The target is a DUF6455 domain-containing protein from Rhodobacterales. Its binding site is a mostly helical surface, bordered by loops, that mixes acidic, basic and hydrophobic side chains.

Target sequence: MIDPDKLKTHAALFDRMGKAVGLDLEEEAISGSLQFEEIAEAVLRCTRCACLKTCSRYLGTLTQEIDRTPDYCRNSDLLAYLKEERGLAAE

The binder is a nanobody, which starts as: EVQLVESGGGVVQPGGSLRLSCAASGFSISIYDMYWYRQAAGIERELIASIYLLGSIRYVDSVKGRFTISRDNSENTMYLQMNSLRAEDTGLYYCAADVDLPGGGFSKYWGQGTLVTVSS

Folding the sequences together gives this model.
Amino acid sequence: MIDPDKLKTHAALFDRMGKAVGLDLEEEAISGSLQFEEIAEAVLRCTRCACLKTCSRYLGTLTQEIDRTPDYCRNSDLLAYLKEERGLAAE
Amino acid sequence: EVQLVESGGGVVQPGGSLRLSCAASGFSISIYDMYWYRQAAGIERELIASIYLLGSIRYVDSVKGRFTISRDNSENTMYLQMNSLRAEDTGLYYCAADVDLPGGGFSKYWGQGTLVTVSS
């Protein structure tokens, strides 16, 4: 059974990581580019990460967008798909 | 113990089709994220398709509409149906899985790859 506070913490980290790579995940969800099932999958994936403290500190030190997630981020592939789609939508 | 074995590669003419298989052992494909990658000569291995643990599917734009990822949980096998093949699809195709083993952290497991050649 997954602790609800853990889910909330990792949902916030997922959102912060999206913002760090230049995505507005709320807008991606509203537009239909990011499905509810994918959000659930991403949060569950993040709860399996052993790097919670490292991730939180890293995000807290950022002053500018980054091109890609740190190597330990299990959501790097999903965020890359969303960035590719955003680039196509901008064109 | 975790093993992924690709098959189904071969030589095909442009516009042709191939179906790749990735037979998994040592874990159930139904509860882990799985991927197809490809690698052309002189290029980094490229992620091309994903099927996530709850069933969400993603493709890179270069294969969207031509390739279809699927899995058969009863056979513990993932597939990649490749249609409308082009010369640029030539490369070594790998399946991969993110498997969390007991007592350990995240590990990505790879097959040996299956070669796809699209002759122009």

Every structure and binding outcome here comes from computation, not from experiment. Residues are numbered sequentially along each chain, without an antibody scheme. All mutations are in the binder, and each mutant is built from and compared with the best design so far, called the reference.

Binder Asp33, in CDR1, forms a salt bridge with target Arg45. Is p.Asp33Ile likely to make the binder stickier toward the target?

No, it is predicted to be less sticky, and the starting design remains the reference. The mutant cannot be placed reliably on the target. Isoleucine has no charge to offer the arginine, which probably explains the loss.

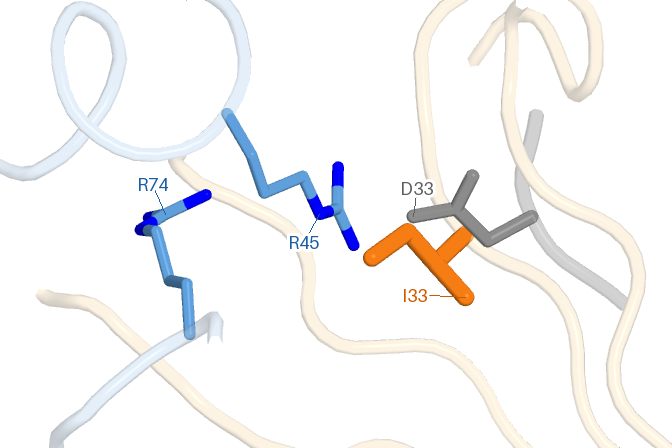
The p.Asp33Ile site, with the old side chain in gray, the new one in orange, and target Arg45 and Arg74 in blue. These views use one predicted model apiece and draw its polar contacts as dashes; the discussion ignores those that don't recur across predictions.

In CDR2, Leu54 and Ser56 both make backbone hydrogen bonds to target Glu41. The leucine also rests against that glutamate, while the serine adds a side-chain hydrogen bond to it and touches target Glu38. Would you keep or drop a mutant with p.Leu54Asn and p.Ser56Asn?

Drop it; predicted binding suffers. No dependable binding arrangement emerges. The asparagines may fit poorly around target Glu41, but their effects cannot be separated.

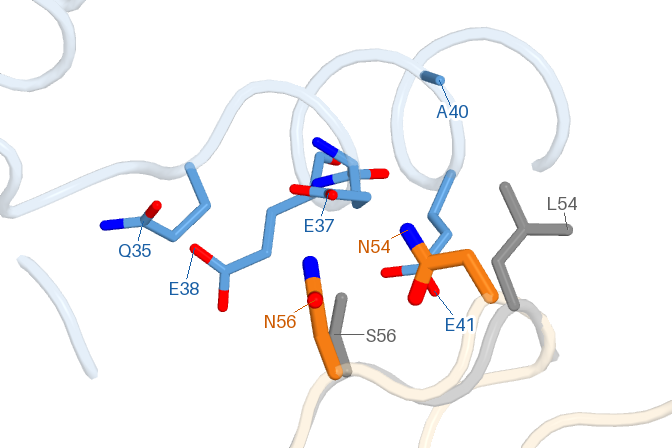
The p.Leu54Asn and p.Ser56Asn mutant laid onto the reference pose, near target Glu37, Glu38 and Glu41.

Tyr35, in CDR1, only grazes target Asp77. Briefly, what does p.Tyr35Ala do to binding?

It improves predicted binding, and this mutant becomes the reference. Ala35 makes no lasting contact with the target, so contacts do not explain the gain. Removing a bulky ring may let neighbouring residues settle better.

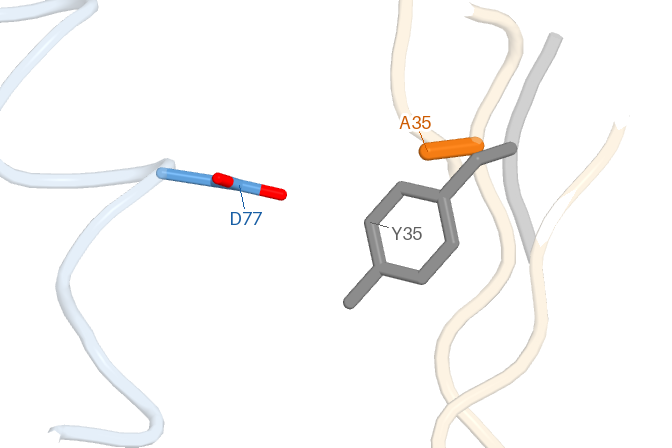
The p.Tyr35Ala site beside target Asp77.

Binder Asp33 lies against target Arg45 and pairs with its charge, while binder Leu54 keeps its hold on target Glu41. What's the binding verdict on p.Asp33Glu with p.Leu54Ser?

Unfavorable: much weaker predicted binding, so the reference stands. The mutant's placement is uncertain. Glutamate preserves the charge but may overreach, and serine offers less packing surface than leucine; either could be responsible.

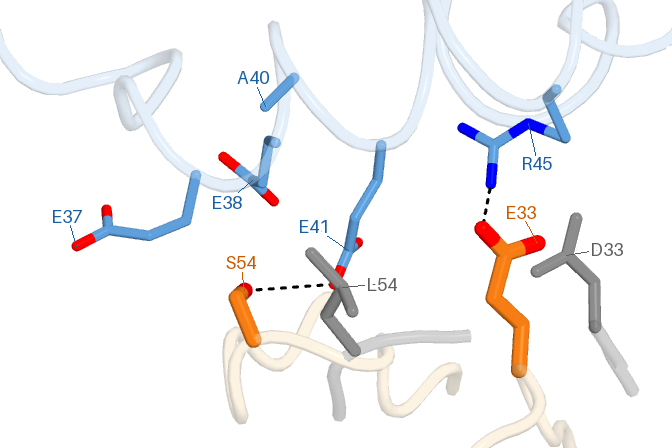
The p.Leu54Ser and p.Asp33Glu sites with target Glu37, Glu38, Glu41 and Arg45.

Ile31, in CDR1, brushes target Arg48, and binder Ser56 hydrogen-bonds to target Glu41. How do p.Ile31Asn and p.Ser56Val together affect the thermodynamic favorability of binding?

It is computed to fall sharply, and both are discarded. No trustworthy complex results. Valine would put a branched, nonpolar group beside the target's glutamates, a plausible penalty, although the mutation at position 31 may contribute.

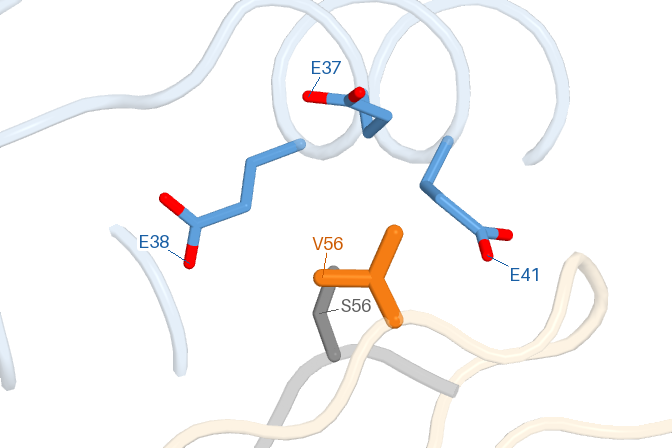
The p.Ser56Val site with target Glu37, Glu38 and Glu41.

Phe106, in CDR3, leans on target Arg74, and binder Ser56 still bonds to target Glu41. Are p.Ser56Arg and p.Phe106Thr together likely to make the binder stickier?

No, it is predicted to be far less sticky, leaving the reference unchanged. The mutant finds no convincing position. Arginine could complement the nearby glutamates but needs room, while threonine gives up a broad hydrophobic face. This pair alone cannot show which matters.

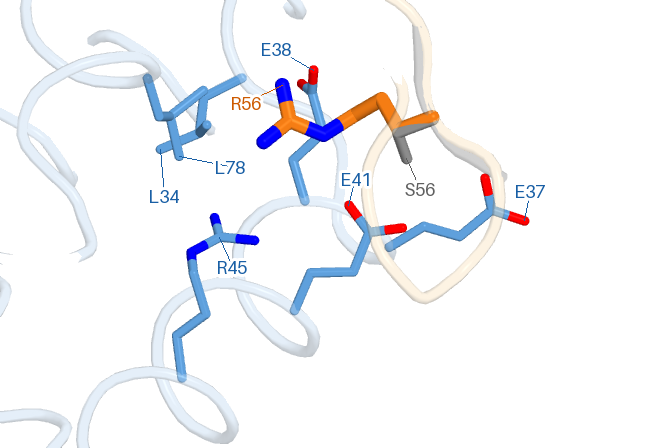
The p.Ser56Arg mutation laid onto the reference pose, near target Glu37, Glu38, Glu41 and Arg45.

Lys108, in CDR3, makes only glancing contact with target Asp77. Would you keep the p.Lys108Arg mutant or drop it?

Either way; predicted binding hardly shifts, and the reference retains lysine. Arg108 does form a salt bridge with target Asp77. The cost of stripping water from the two charges may offset their attraction.

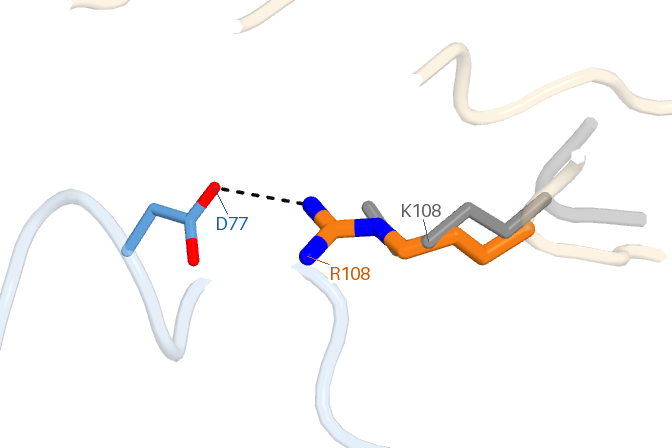
The p.Lys108Arg site beside target Asp77.

Leu53, in CDR2, lightly touches target Glu41, Leu44 and Arg48. In short, what does p.Leu53Arg mean for binding?

Predicted binding improves, and the mutation is carried forward. Arg53 sits near the like charge of target Arg48, which does not explain a gain, and binder Asp33 loses its packing against target Arg45. However, the backbones of CDR3 Gly104 and Gly105 now hydrogen-bond to target Arg74, so the benefit may come from a wider adjustment of the interface.

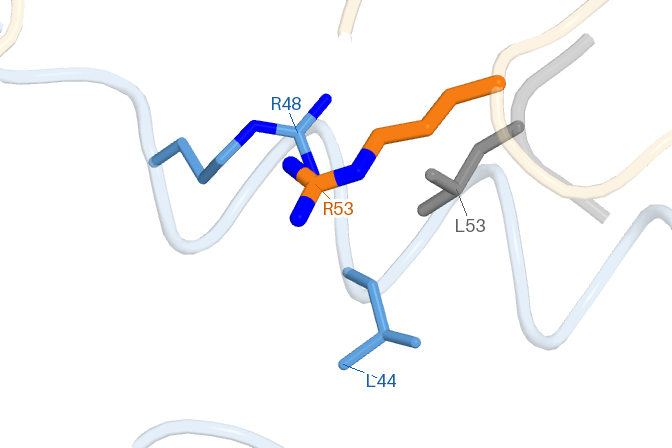
The p.Leu53Arg site with target Leu44 and Arg48.

Asp100, in CDR3, forms salt bridges with both target Arg48 and Arg74. What's the verdict on p.Asp100Gln?

Unfavorable: binding is expected to be much weaker, so aspartate stays. The modelled complex is unreliable. Glutamine can hydrogen-bond, but it is longer and neutral, which suggests that these arginines need a compact, negative partner.

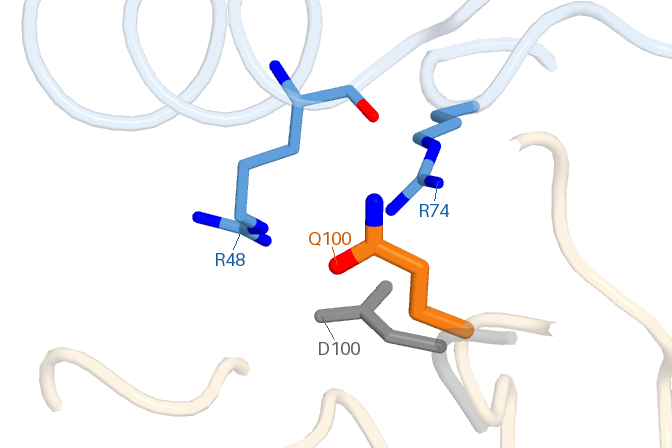
The p.Asp100Gln mutant laid onto the reference pose, with target Arg48 and Arg74.

Tyr52, in CDR2, rests against target Arg45 and hydrogen-bonds to the backbone of target Leu78. How does p.Tyr52Phe affect the favorability of binding?

It is essentially unaffected in the prediction, and tyrosine stays. Phe52 lacks the hydrogen bond but nestles among target Arg45, Leu78 and Tyr81. The hydroxyl appears dispensable, perhaps because ring packing compensates.

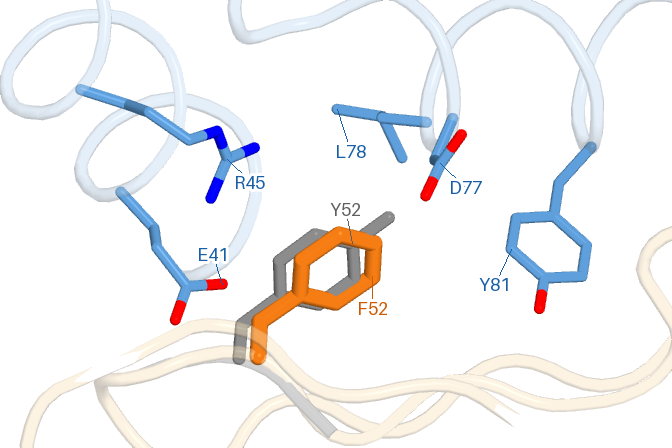
The p.Tyr52Phe site with target Arg45, Leu78 and Tyr81.

Binder Tyr52 thus still has its ring on target Arg45 and its hydroxyl at target Leu78. Is p.Tyr52Asn likely to make the binder stickier?

No, the prediction is far less sticky, and the mutant is set aside. Its position on the target is unresolved. Since phenylalanine is tolerated and a small polar amide is not, the large ring is probably what counts.

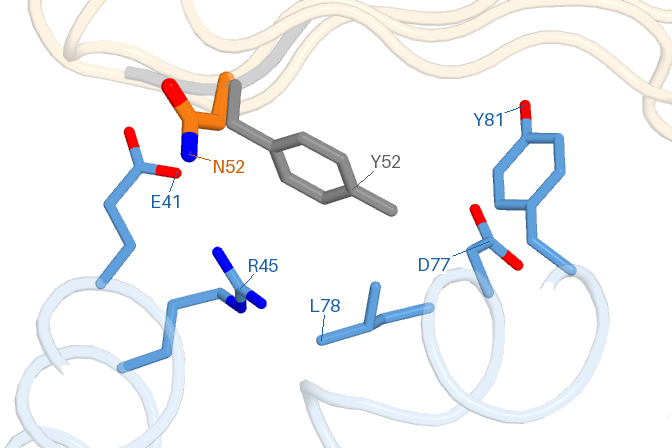
The p.Tyr52Asn mutant laid onto the reference pose, with target Arg45, Leu78 and Tyr81.

Binder Ile31 now has no persistent target contact, while binder Phe106 lies against target Tyr72 and Arg74. Would you keep or drop p.Ile31Arg with p.Phe106Leu?

Keep the pair; predicted binding improves, giving a new reference. Arg31 finds no stable partner either, and Leu106 retains the contact with target Arg74 but not Tyr72. Leucine may fit better, or the added charge may act at a distance, but the contacts do not explain the gain and neither mutation can take sole credit.

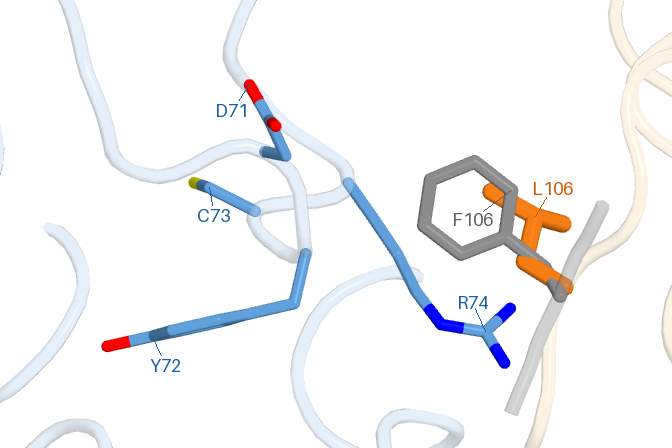
The p.Phe106Leu site with target Tyr72 and Arg74.

Binder Ser56 donates a hydrogen bond to target Glu41, whereas Ser107, in CDR3, has no regular target partner. Briefly, what do p.Ser56Gly and p.Ser107Val do to binding?

They severely impair predicted binding, and neither is kept. No clear bound arrangement is found. Glycine removes a polar side chain and may loosen CDR2, though valine could also disturb the shape of CDR3.

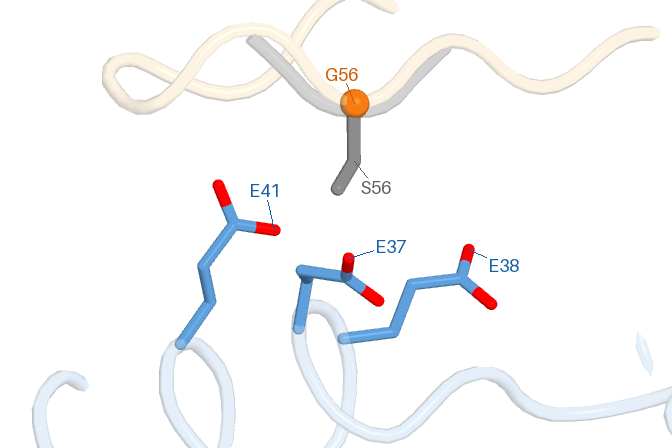
The p.Ser56Gly mutation laid onto the reference pose, with target Glu37, Glu38 and Glu41.

Tyr59, in CDR2, just reaches target Tyr81, and binder Ser56 remains bonded to target Glu41. What's the binding verdict on p.Ser56Arg with p.Tyr59Ser?

Favorable: stronger predicted binding, and both join the reference. Arg56 forms a salt bridge with target Glu37 and lies along target Gln35 and Glu38, while Ser59 skims target Tyr81 and Glu84. New salt bridges link binder Arg53 to target Glu41 and binder Glu44 to target Arg68, and binder Leu54 gains packing on target Glu37. In exchange, binder Tyr52 and Leu54 lose their hydrogen bonds, and binder Val60 no longer packs against target Glu84.

Positive charge plausibly suits this acidic patch, although Ser59 may share the credit. The earlier failure of p.Ser56Arg may therefore reflect its companion, p.Phe106Thr, or the different reference.

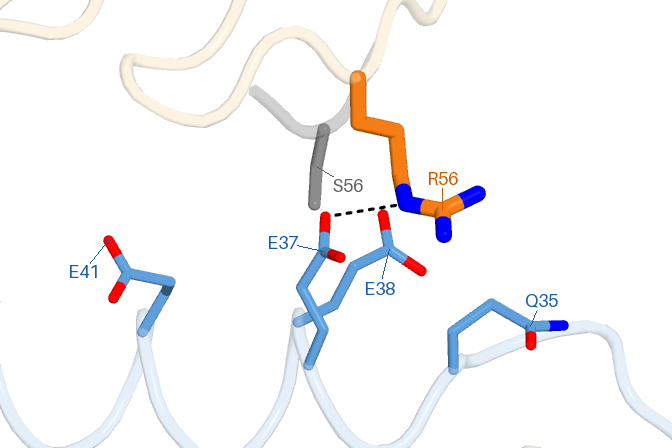
The p.Ser56Arg site with target Gln35, Glu37, Glu38 and Glu41.

Binder Arg53 now pairs with target Glu41. How is the thermodynamic favorability of binding affected by p.Arg53Ala?

It is predicted to go down, so arginine stays. Ala53 has no sustained target contact, and binder Leu54 loses its packing on target Glu37, although binder Val60 regains target Glu84. This single mutation suggests that the salt bridge is useful and may help position the loop.

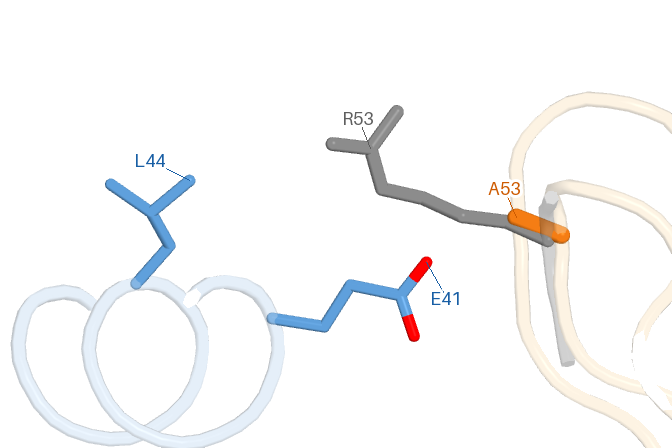
The p.Arg53Ala site with target Glu41 and Leu44.

In this reference, binder Tyr52 only brushes target Arg45, Asp77, Leu78 and Tyr81. Is p.Tyr52Phe likely to make the binder stickier here?

No, predicted binding is about unchanged, and the reference holds. Phe52 again settles against target Arg45, Leu78 and Tyr81, and binder Val60 picks up target Glu84. Either ring seems adequate, and the added contacts bring no clear advantage.

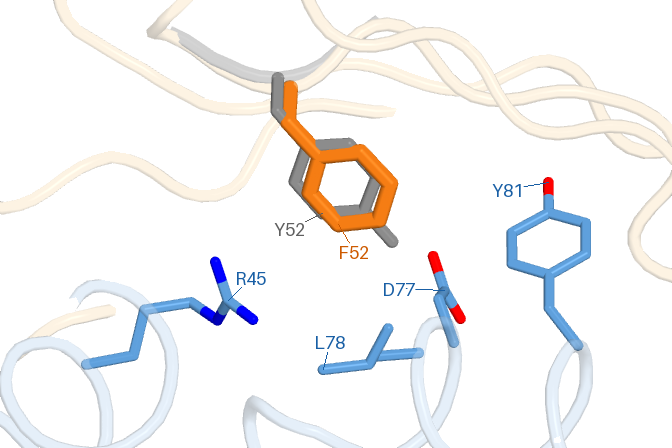
The p.Tyr52Phe site with target Arg45, Asp77, Leu78 and Tyr81.

Binder Leu106 now sits among target Arg45, Arg48 and Arg74, sharing a backbone-to-backbone hydrogen bond with Arg48. Would you keep the p.Leu106Asp mutant or drop it?

Drop it; predicted binding suffers badly. The mutant has no credible placement. An acid might seem ideal beside arginines, but their carbon stems and flat faces also offer packing surfaces. This position probably needs hydrophobic bulk, consistent with phenylalanine and leucine being accepted and the threonine-containing pair faring poorly.

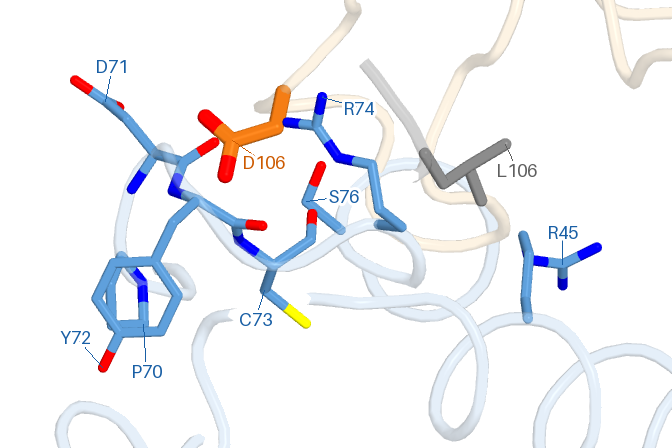
The p.Leu106Asp mutant laid onto the reference pose, with target Arg45, Asp71, Tyr72 and Arg74.

The best design carries p.Ile31Arg, p.Tyr35Ala, p.Leu53Arg, p.Ser56Arg, p.Tyr59Ser and p.Phe106Leu. It is predicted to bind far better than the start, and its interface is modelled with confidence.

Final sequence: EVQLVESGGGVVQPGGSLRLSCAASGFSISRYDMAWYRQAAGIERELIASIYRLGRIRSVDSVKGRFTISRDNSENTMYLQMNSLRAEDTGLYYCAADVDLPGGGLSKYWGQGTLVTVSS

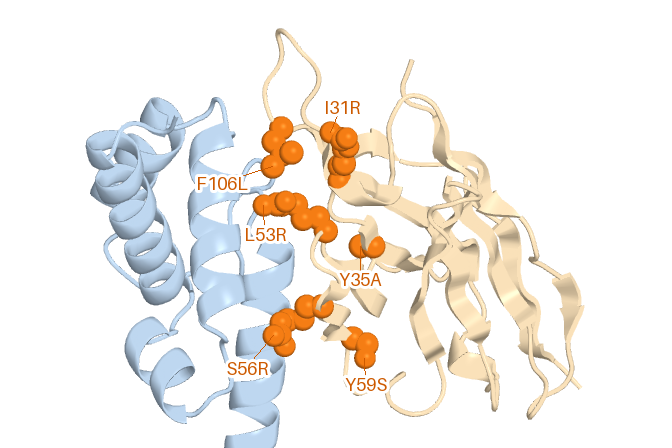
The whole final complex, with the target in pale blue, the binder in pale orange, and side chains that differ from the start as orange spheres.

The predictions favor a binder that matches two oppositely charged patches. Toward target Glu37, Glu38, Glu41 and Glu85, they favor CDR2 arginines at 53, 56 and 58, with Leu54 packing alongside. Toward target Arg45, Arg48 and Arg74, they favor binder aspartates at 33, 100 and 98, respectively. They also favor a hydrophobic side chain at binder position 106, an aromatic ring at 52, and alanine over tyrosine at 35. Binder Leu47, Ser50 and Val60 gather around target Tyr81, though their roles, like those of positions 58 and 98, rest on modelled contacts alone.

The predictions argue against neutralizing binder Asp33 or Asp100, trimming Arg53, or putting small polar residues at 52 or 106. Asparagine, valine and glycine at 56 are also suspect, although each appears only alongside another mutation. Charge matching seems most useful where it leaves the supporting hydrophobic packing intact.